The target is a bacterial DUF2171 domain-containing protein, or possibly one domain of it: MPDTSQIKEHMDVISSDKKTVGKVDHLEGADKIKLTKQSSPDGDHHHFIPVAWIDHVDQHVHLTKSGADITAHWEHEGRK

The starting binder is an antibody Fv: VH: EVQLVQSGAEVKKPGASVKVSCKASGYTSKTYTDYWVRQAPGQGLEWIGEIYTILDVANFNEKFKSRATLTVDTSTSTAYLELSSLRSEDTAVYYCARRHRDYYWGQGTLVTVSS VL: DIQMTQSPSSLSASVGDRVTITCKASQNISSPLAWFQQKPGKAPKGLIRSATKLQSGVPSRFSGSGSGTDFTLTISSLQPEDFATYYCQQYYSGIGTFGQGTKVEIK

Structure prediction before any mutation:
């Protein structure tokens, strides 16, 4: 079970294929990580990823999903 | 300021392939999207596909998915579109563009496909 | 797939006129919408990003509004250099779609 208490603002988020997905903005509620808009594809919008995708946390947040899977399924801030 | 410079015009026969390059200067961040658009004579803009460079993830218009390849060489800041199995209706100006907040466009590359 | 419908397809206007151009998305895209200007024989030029945000170096007579499905580009006082074709593009979720364009001509 990933320990989200170690997750801090500006930590890199790393895909299972070892690519930088983005940077943590903050934890959103109990179940999501909000990524910074500066680290998003358009530079203007936040994306959210479930904490369920976390594999482990060290200096970075490591995910169980590939970069392709992440961008295909992550939540765009405009969905709300 | 970001500038995108594309390779020169190409004349191709049906069935051939073309590879258009797009070299960027003035910005080196890896958090951008390069995308490709074409415009046939007298027609509107048609999106071909895009590549989000930091993840090396490409998405395509279904029309082009089987014939198009998008790549980026980050060491030279150059994006490439390769389009195979060319037909006369592929005659168009091909544009590269970069999106990260603001939009920057290349000058276009005319590809003419004729027998 | 998200379809973008621009209207009108063309219009005639005089210098000084207020011009409005609309785009309608086939589904809710929130705000990832851009507007571009293109003159004959030239590459497109970015005007508006994220539905409402003016790109650097673009005159303030250009403005964008809307969210969700209905978007508008407004030119508050048309200038001679503004006679061109205008396109919207949605870029929601990694697939781009252009509207068919709106040609703005001298009356």
């Amino acid at each position: 079970m990933p320990d989200t208490s170690q997750i801090k603002e500006h930590m890199d988020v790393i895909s299972s294929d070892k690519k930088t997905v983005g940077k943590v903005d903050h934890l959103e509620g109990a179940d999501k990580i909000k990524l910074t808009k500066q680290s998003s594809p358009d530079g203007d919008h936040h994306h959210f990823i479930p904490v369920a995708w976390i594999d482990h946390v060290d200096q970075h947040v490591h995910l169980t999903k590939s970069g392709a899977d992440i961008t295909a399924h992550w939540e765009h801030e405009g969905r709300k | 300021e970001v500038q995108l410079v594309q390779s020169g015009a190409e004349v191709k026969k049906p069935g051939a392939s073309v590879k258009v390059s797009c070299k960027a200067s003035g910005y080196t961040s890896k958090t951008y999207t390069d995308y490709w658009v074409r415009q046939a004579p007298g027609q509107g803009l048609e999106w071909i596909g895009e590549i989000y460079t930091i993840l090396d993830v490409a998405n395509f218009n279904e029309k082009f998915k089987s014939r198009a390849t998008l790549t980026v060489d980050t060491s030279t800041s150059t994006a490439y579109l390769e389009l195979s199995s060319l037909r006369s209706e592929d005659t168009a100006v091909y544009y590269c563009a970069r999106r990260h907040r603001d939009y920057y466009w290349g000058q276009g590359t005319l590809v003419t496909v004729s027998s | 797939d998200i379809q973008m419908t621009q209207s009108p397809s063309s219009l005639s206007a005089s210098v000084g006129d207020r011009v409005t151009i609309t785009c309608k998305a086939s589904q809710n895209i929130s705000s990832p919408l851009a507007w571009f200007q293109q003159k004959p024989g030239k590459a497109p030029k970015g005007l508006i990003r994220s539905a409402t945000k003016l790109q650097s170096g673009v005159p303030s007579r250009f403005s964008g509004s809307g969210s969700g499905t209905d978007f508008t580009l407004t030119i508050s006082s048309l200038q001679p250099e503004d006679f061109a074709t205008y396109y919207c593009q949605q870029y929601y979720s990694g697939i781009g779609t252009f509207g068919q364009g709106t040609k703005v001509e001298i009356k």

The site on the target is built mostly from two loops, Ser40 to His46 and His76 to Arg79, together with the strand residue His47, a patch from Lys19 to Val21, and helical residues including Ser39, Gly67, Ala68 and Thr71. Numbering is sequential along each chain. Binder residues are marked VH or VL, and unmarked residues belong to the target. All structures here, like all gains, losses and ties in binding, are computed rather than measured.

Trial 1 makes the change VH Ile54→Ala in CDR-H2, where the isoleucine only grazes Lys19 and Thr20. When introduced into this binder, it is predicted to improve binding, and the variant becomes the running best. Alanine is just as marginal a contact, but nearby VH Tyr52 now rests against Ser40. Removing bulk may let the loop settle more closely.

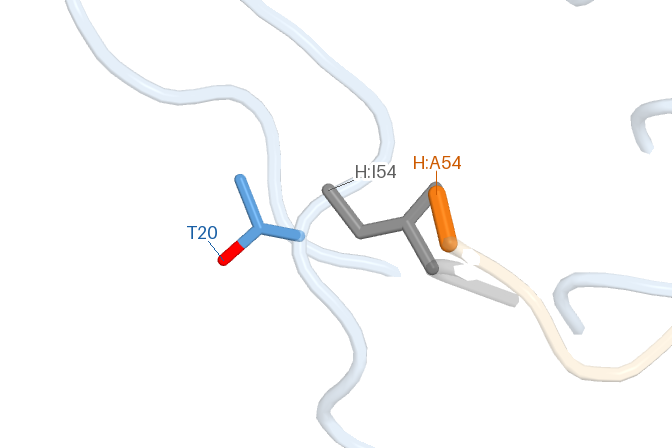
VH Ile54→Ala beside Thr20, with the old side chain gray, the new one orange and the target blue. In every panel, a dashed line is a polar contact in that particular model; the text goes by what most predictions agree on, which may be fewer bonds.

Trial 2 combines VH Tyr52→Leu with VL Tyr92→Gln in CDR-L3. The first tyrosine hydrogen-bonds to the Ser39 backbone and lies against Ser40, Pro41 and Thr71; the second touches His76 and Arg79. The variant loses a great deal of predicted affinity. Leucine keeps only Pro41 and Thr71, glutamine makes just a backbone hydrogen bond to His76, and packing by VH Leu55 and VL Pro32 thins. At least one tyrosine probably matters, though the pair cannot be separated.

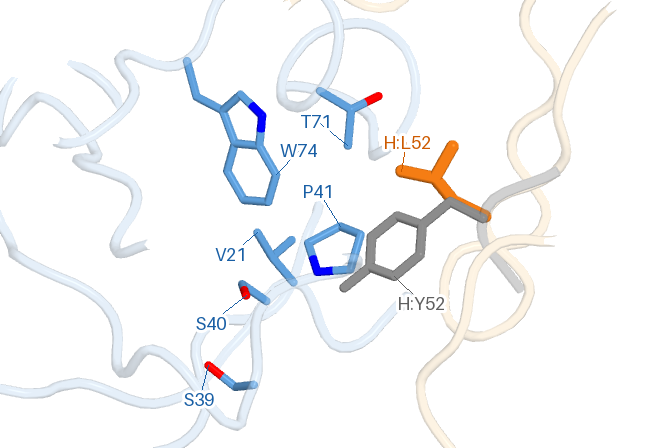
VH Tyr52→Leu with Ser39, Ser40, Pro41 and Thr71.

Trial 3 is VH Arg101→Gly in CDR-H3. The arginine shares a backbone-to-backbone hydrogen bond with Asp42, and both touches and hydrogen-bonds to Gly43. The binder bearing glycine is expected to stick about as well as the running best, which stays in place. The Gly43 contacts go, while VH His100 gains a bond to the Ser40 backbone. The Asp42 bond needs no side chain and survives, which may explain the tolerance.

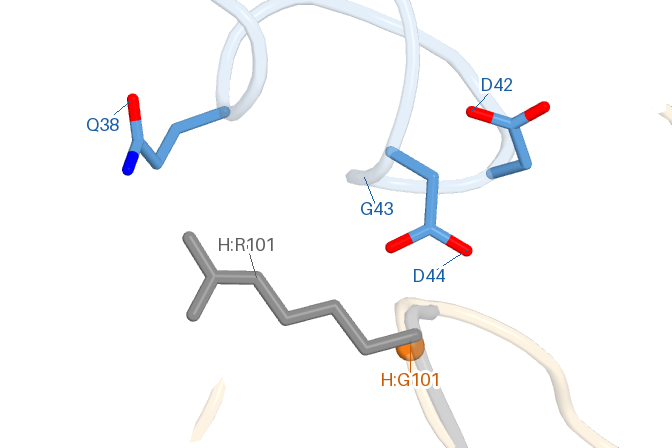
VH Arg101→Gly with Asp42, Gly43 and Asp44.

Trial 4, VL Tyr91→Pro, replaces a CDR-L3 ring that leans on Asp42. In this binder, the change impairs predicted binding. Proline finds no lasting contact, VL Pro32 leaves His76, and VL Ser50 shifts its hydrogen bond from His45 to Asp44. These wider effects suggest that proline's constrained backbone disturbs the neighbouring loops.

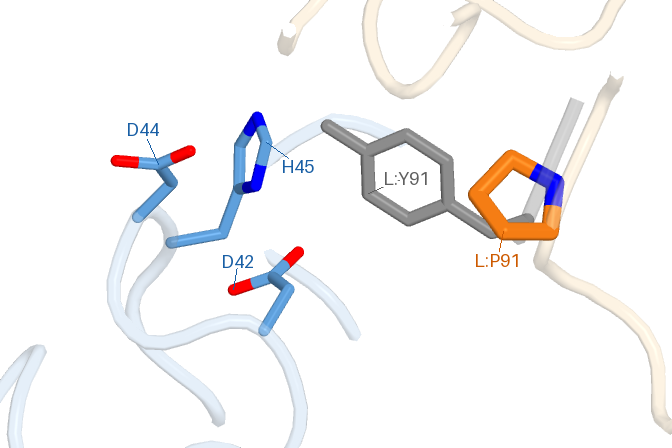
VL Tyr91→Pro with Asp42, Asp44 and His45.

Trial 5 is VL Pro32→Tyr in CDR-L1, where the proline sits against His45 and His76. The variant gains predicted affinity and is carried forward. Tyrosine keeps both contacts, reaches His47, and hydrogen-bonds to that histidine and the Glu77 backbone. VL Ser30 also bonds to Glu77, and VL Tyr91 to Asp42, although VH Tyr52 leaves Ser40. An aromatic ring with a polar tip appears well suited to this histidine cluster.

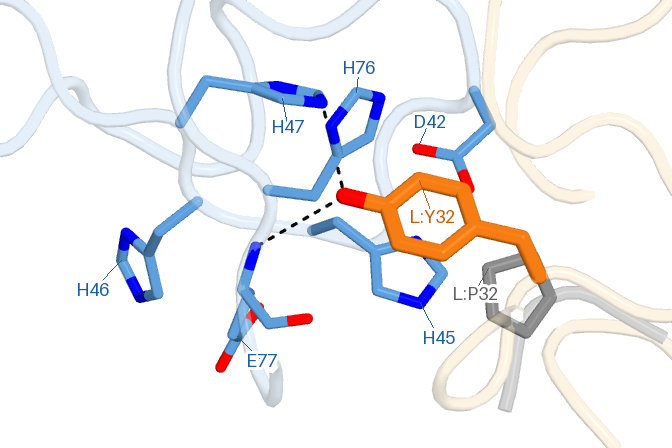
VL Pro32→Tyr with His45, His47, His76 and Glu77.

Trial 6 is VH Arg101→Asn, at a residue that now touches Gly43 and retains its backbone bond with Asp42. The binder bearing asparagine is predicted to hold about as well as the running best, and the change is not kept. Both contacts persist, joined by hydrogen bonds to Asp44 and the Gly43 backbone. Such bonds may do little more than replace those to water.

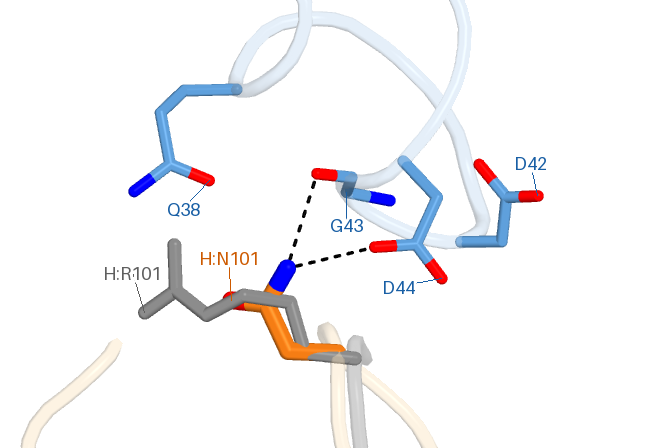
VH Arg101→Asn with Asp42, Gly43 and Asp44.

Trial 7, VL Ser30→Asp, alters a CDR-L1 serine that bonds to the Glu77 backbone and rests on Gly78. Introducing it weakens computed binding. Aspartate only brushes the target, and VL Tyr32 no longer packs against His47, though VH Arg101 gains a bond to Gly43. A larger, negative side chain probably fits poorly so close to the backbone of an acidic residue.

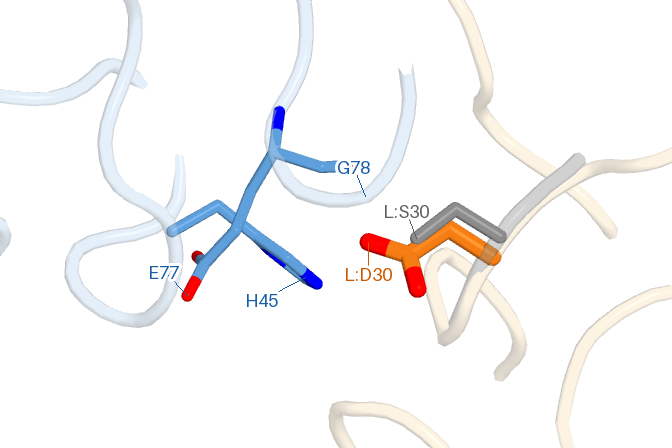
VL Ser30→Asp with His45, Glu77 and Gly78.

Trial 8 pairs VH Thr33→Leu in CDR-H1 with VL Ser30→Asn. The threonine hydrogen-bonds to the Pro41 backbone, while the serine engages Glu77 and Gly78. This variant loses modelled affinity. Leucine touches Pro41 but has no hydroxyl to bond with it, and asparagine keeps Glu77 but loses Gly78. VL Tyr32 also lets go of His47, and VL Tyr91 loses its bond to Asp42. Added bulk at either position could be responsible.

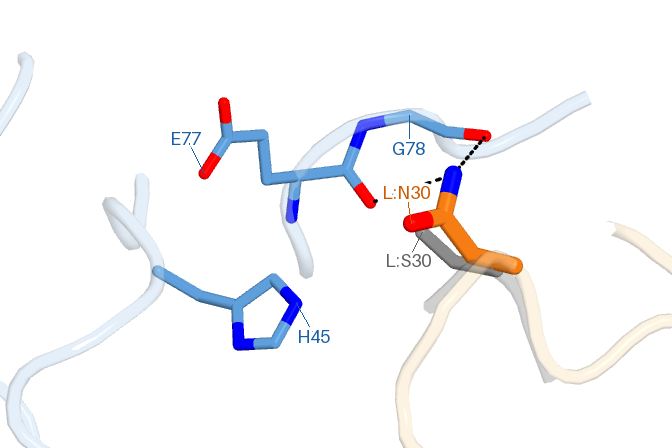
VL Ser30→Asn with His45, Glu77 and Gly78.

Trial 9 joins VL Tyr32→Asn and VL Tyr91→Leu. The first tyrosine spans the histidine cluster and Glu77; the second touches and bonds to Asp42. The binder bearing both changes is predicted to stick far worse than the running best. Asparagine engages only His45, leucine has no stable partner, and VH His100 leaves Gly43. Reduced coverage of the histidines plausibly contributes, but neither change is tested alone.

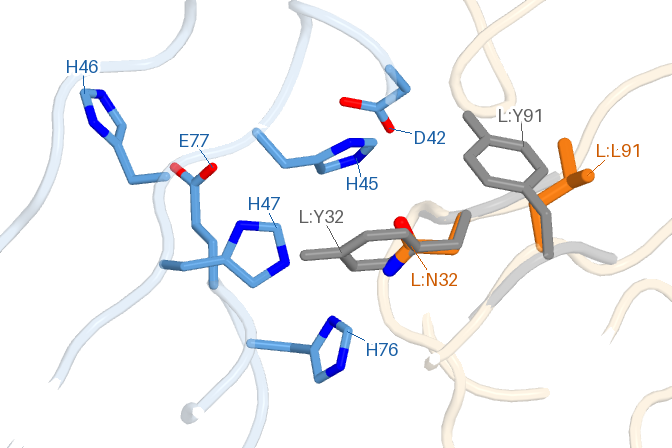
VL Tyr32→Asn and VL Tyr91→Leu with Asp42, His45, His47 and His76.

Trial 10 combines VH Arg99→Tyr in CDR-H3 with VL Ser50→Ile in CDR-L2. The old residues lie against Asp42 and Asp44, respectively. Together the changes severely impair predicted binding. Both contacts remain, isoleucine adds His45, and VL Tyr32 gains a bond to His76. However, VH Arg101 loses its backbone bond with Asp42, VH His100 leaves Gly43, and VH Leu55 leaves Gly67. Crowding, or the loss of positive charge beside two aspartates, may unseat the VH loops.

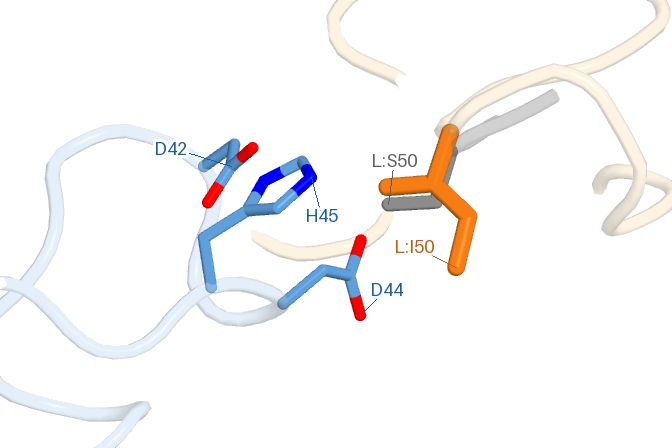
VL Ser50→Ile with Asp42, Asp44 and His45.

Trial 11 is VH Asp56→Thr, at a CDR-H2 residue that scarcely reaches Lys19. The variant roughly keeps its predicted affinity, and the running best stands. Threonine hydrogen-bonds to Lys19, perhaps merely offsetting a lost attraction between opposite charges.

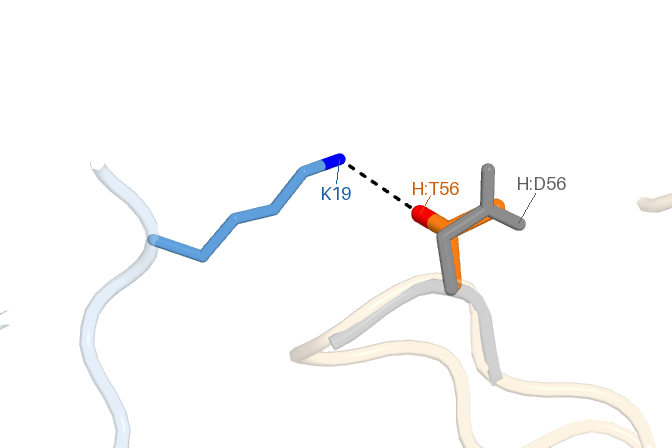
VH Asp56→Thr with Lys19.

Trial 12, VH Leu55→Phe, replaces a CDR-H2 leucine nestled against Lys19, Val21 and Gly67. The binder bearing phenylalanine is expected to hold less well than the running best. The ring keeps Val21 and Gly67 and reaches Thr71 and Trp74, but gives up Lys19. Leucine's shape seems to suit this patch better than the ring's longer reach.

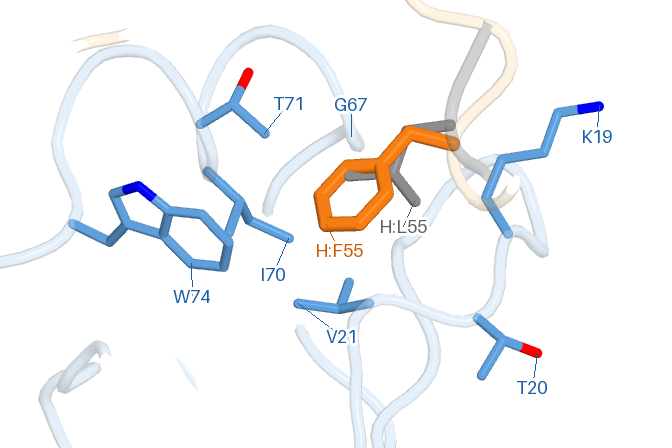
VH Leu55→Phe with Lys19, Val21, Gly67, Thr71 and Trp74.

Trial 13 makes VL Tyr32→Glu and VL Tyr91→Ser, replacing the rings that meet the histidine cluster and Asp42. In this binder, the pair has little effect on computed binding and is not kept. Glutamate touches His45 and bonds to His76, despite lying near the like charge of Asp42, while serine makes no lasting contact. VH His100 leaves Gly43, and VH Tyr52 gains Ser40 and Thr71. That gain may compensate, but the contacts do not fully explain the tie.

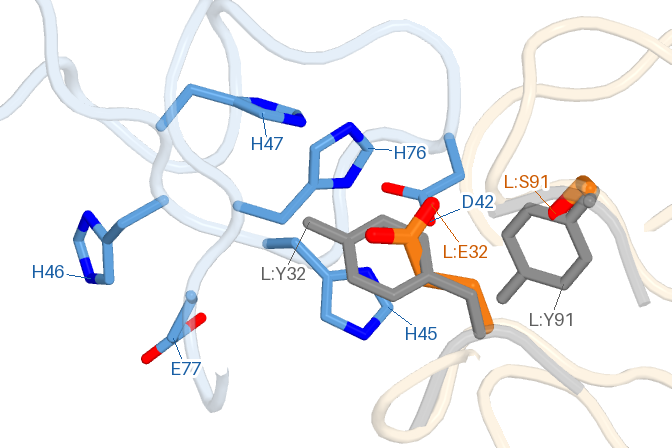
VL Tyr32→Glu and VL Tyr91→Ser with Asp42, His45, His47 and His76.

Trial 14 pairs VH Tyr103→His in CDR-H3 with VL Tyr91→Lys. The first tyrosine has no persistent contact with the target; the second touches and bonds to Asp42. The variant gains predicted affinity and becomes the running best. Neither new residue contacts the target steadily, yet VH Arg99 forms a salt bridge with Asp44 and framework VL Arg49 packs against it, while VH His100 leaves Gly43. Extra positive charge near the acidic loop may help, although the credit cannot be assigned to either change.

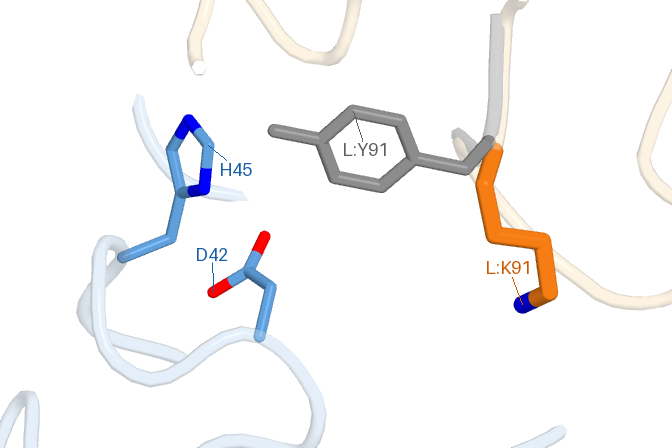
VL Tyr91→Lys with Asp42 and His45.

Trial 15 combines VL Tyr32→Lys with VL Ser93→Asn. The tyrosine covers the histidine cluster and Glu77, whereas the CDR-L3 serine only skims Thr71, Ala72 and His76. The resulting binder is predicted to stick worse than the running best. Lysine bonds to His47 and His76 but packs only against His45 and misses Glu77; asparagine has no steady partner. VL Lys53 moves from near Lys37 onto Asp44, and hydrogen bonds from VH Thr33 to Pro41 and VL Tyr92 to His76 disappear. A flexible chain may replace the ring poorly, though either change could be at fault.

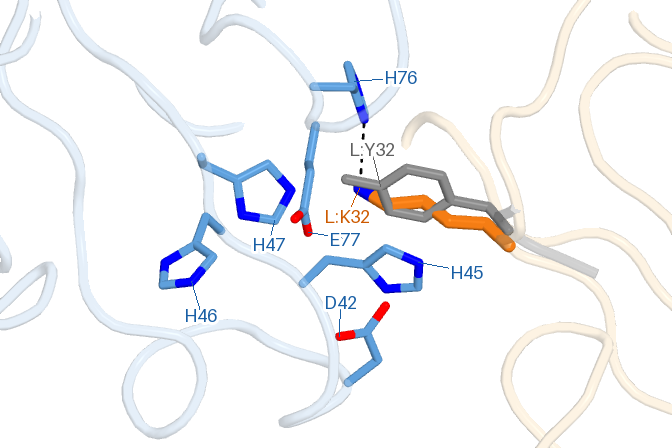
VL Tyr32→Lys with His45, His47, His76 and Glu77.

Trial 16 is VH Ala54→Ser, where the alanine lightly brushes Lys19 and Thr20. Introducing it leaves predicted binding about the same, and alanine stays. Serine is equally peripheral, while VH Arg101 gains a contact with Asp44. Small size seems to count for more than polarity here.

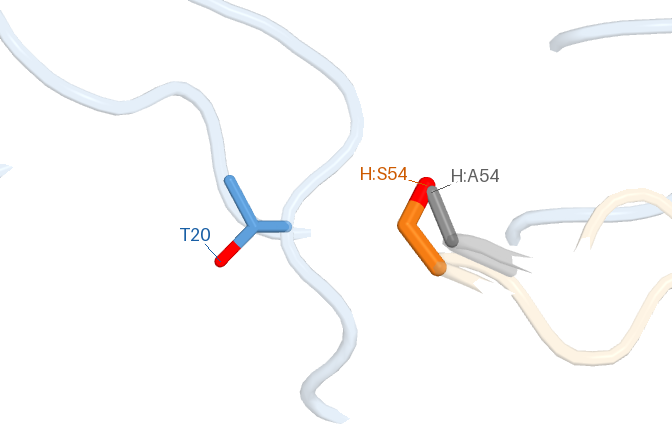
VH Ala54→Ser with Thr20.

The best design overall comes from trial 14 and carries VH Ile54→Ala, VH Tyr103→His, VL Pro32→Tyr and VL Tyr91→Lys. It is predicted to bind far better than the starting Fv, and its interface is modelled with confidence.

Its sequence is: VH: EVQLVQSGAEVKKPGASVKVSCKASGYTSKTYTDYWVRQAPGQGLEWIGEIYTALDVANFNEKFKSRATLTVDTSTSTAYLELSSLRSEDTAVYYCARRHRDHYWGQGTLVTVSS VL: DIQMTQSPSSLSASVGDRVTITCKASQNISSYLAWFQQKPGKAPKGLIRSATKLQSGVPSRFSGSGSGTDFTLTISSLQPEDFATYYCQQKYSGIGTFGQGTKVEIK

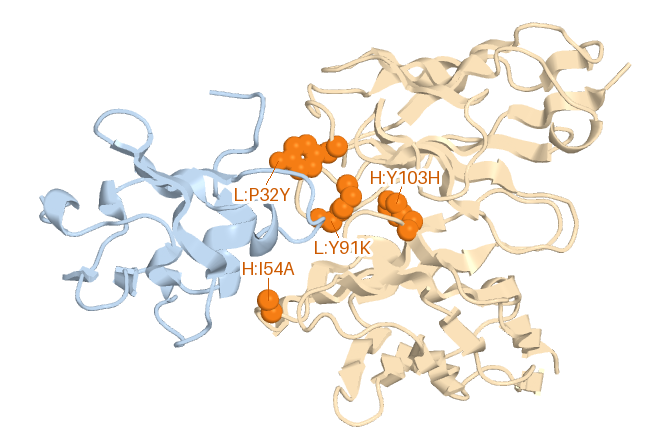
The whole final complex, with the target pale blue, the binder pale orange and side chains that differ from the start as orange spheres.

The predictions favor a binder that grips both target loops. At the histidine cluster they favor tyrosine at VL 32, which combines broad packing with hydrogen bonds, although glutamate there ties when paired with serine at VL 91. They also favor keeping VH Tyr52 against Ser39 and Pro41 and VL Tyr92 against His76 and Arg79, on evidence from a joint change. Small hydroxyl side chains suit the target's backbone at VL 30 and, less certainly, VH 33. Near Lys19 and Val21, the preference is for leucine at VH 55 beside a small residue at VH 54.

Around Asp42 and Asp44, the favored arrangement is positively charged, with salt bridges from VH Arg99 and VL Arg49, a small serine at VL 50, and VL Lys91 adopted together with VH His103. VH 101 appears to work mainly through its backbone and tolerates glycine or asparagine. The predictions argue against aspartate at VL 30, proline at VL 91, phenylalanine at VH 55, and the pairing of VH Tyr99 with VL Ile50. Asparagine and lysine at VL 32 are also suspect, though each appears only alongside a second change.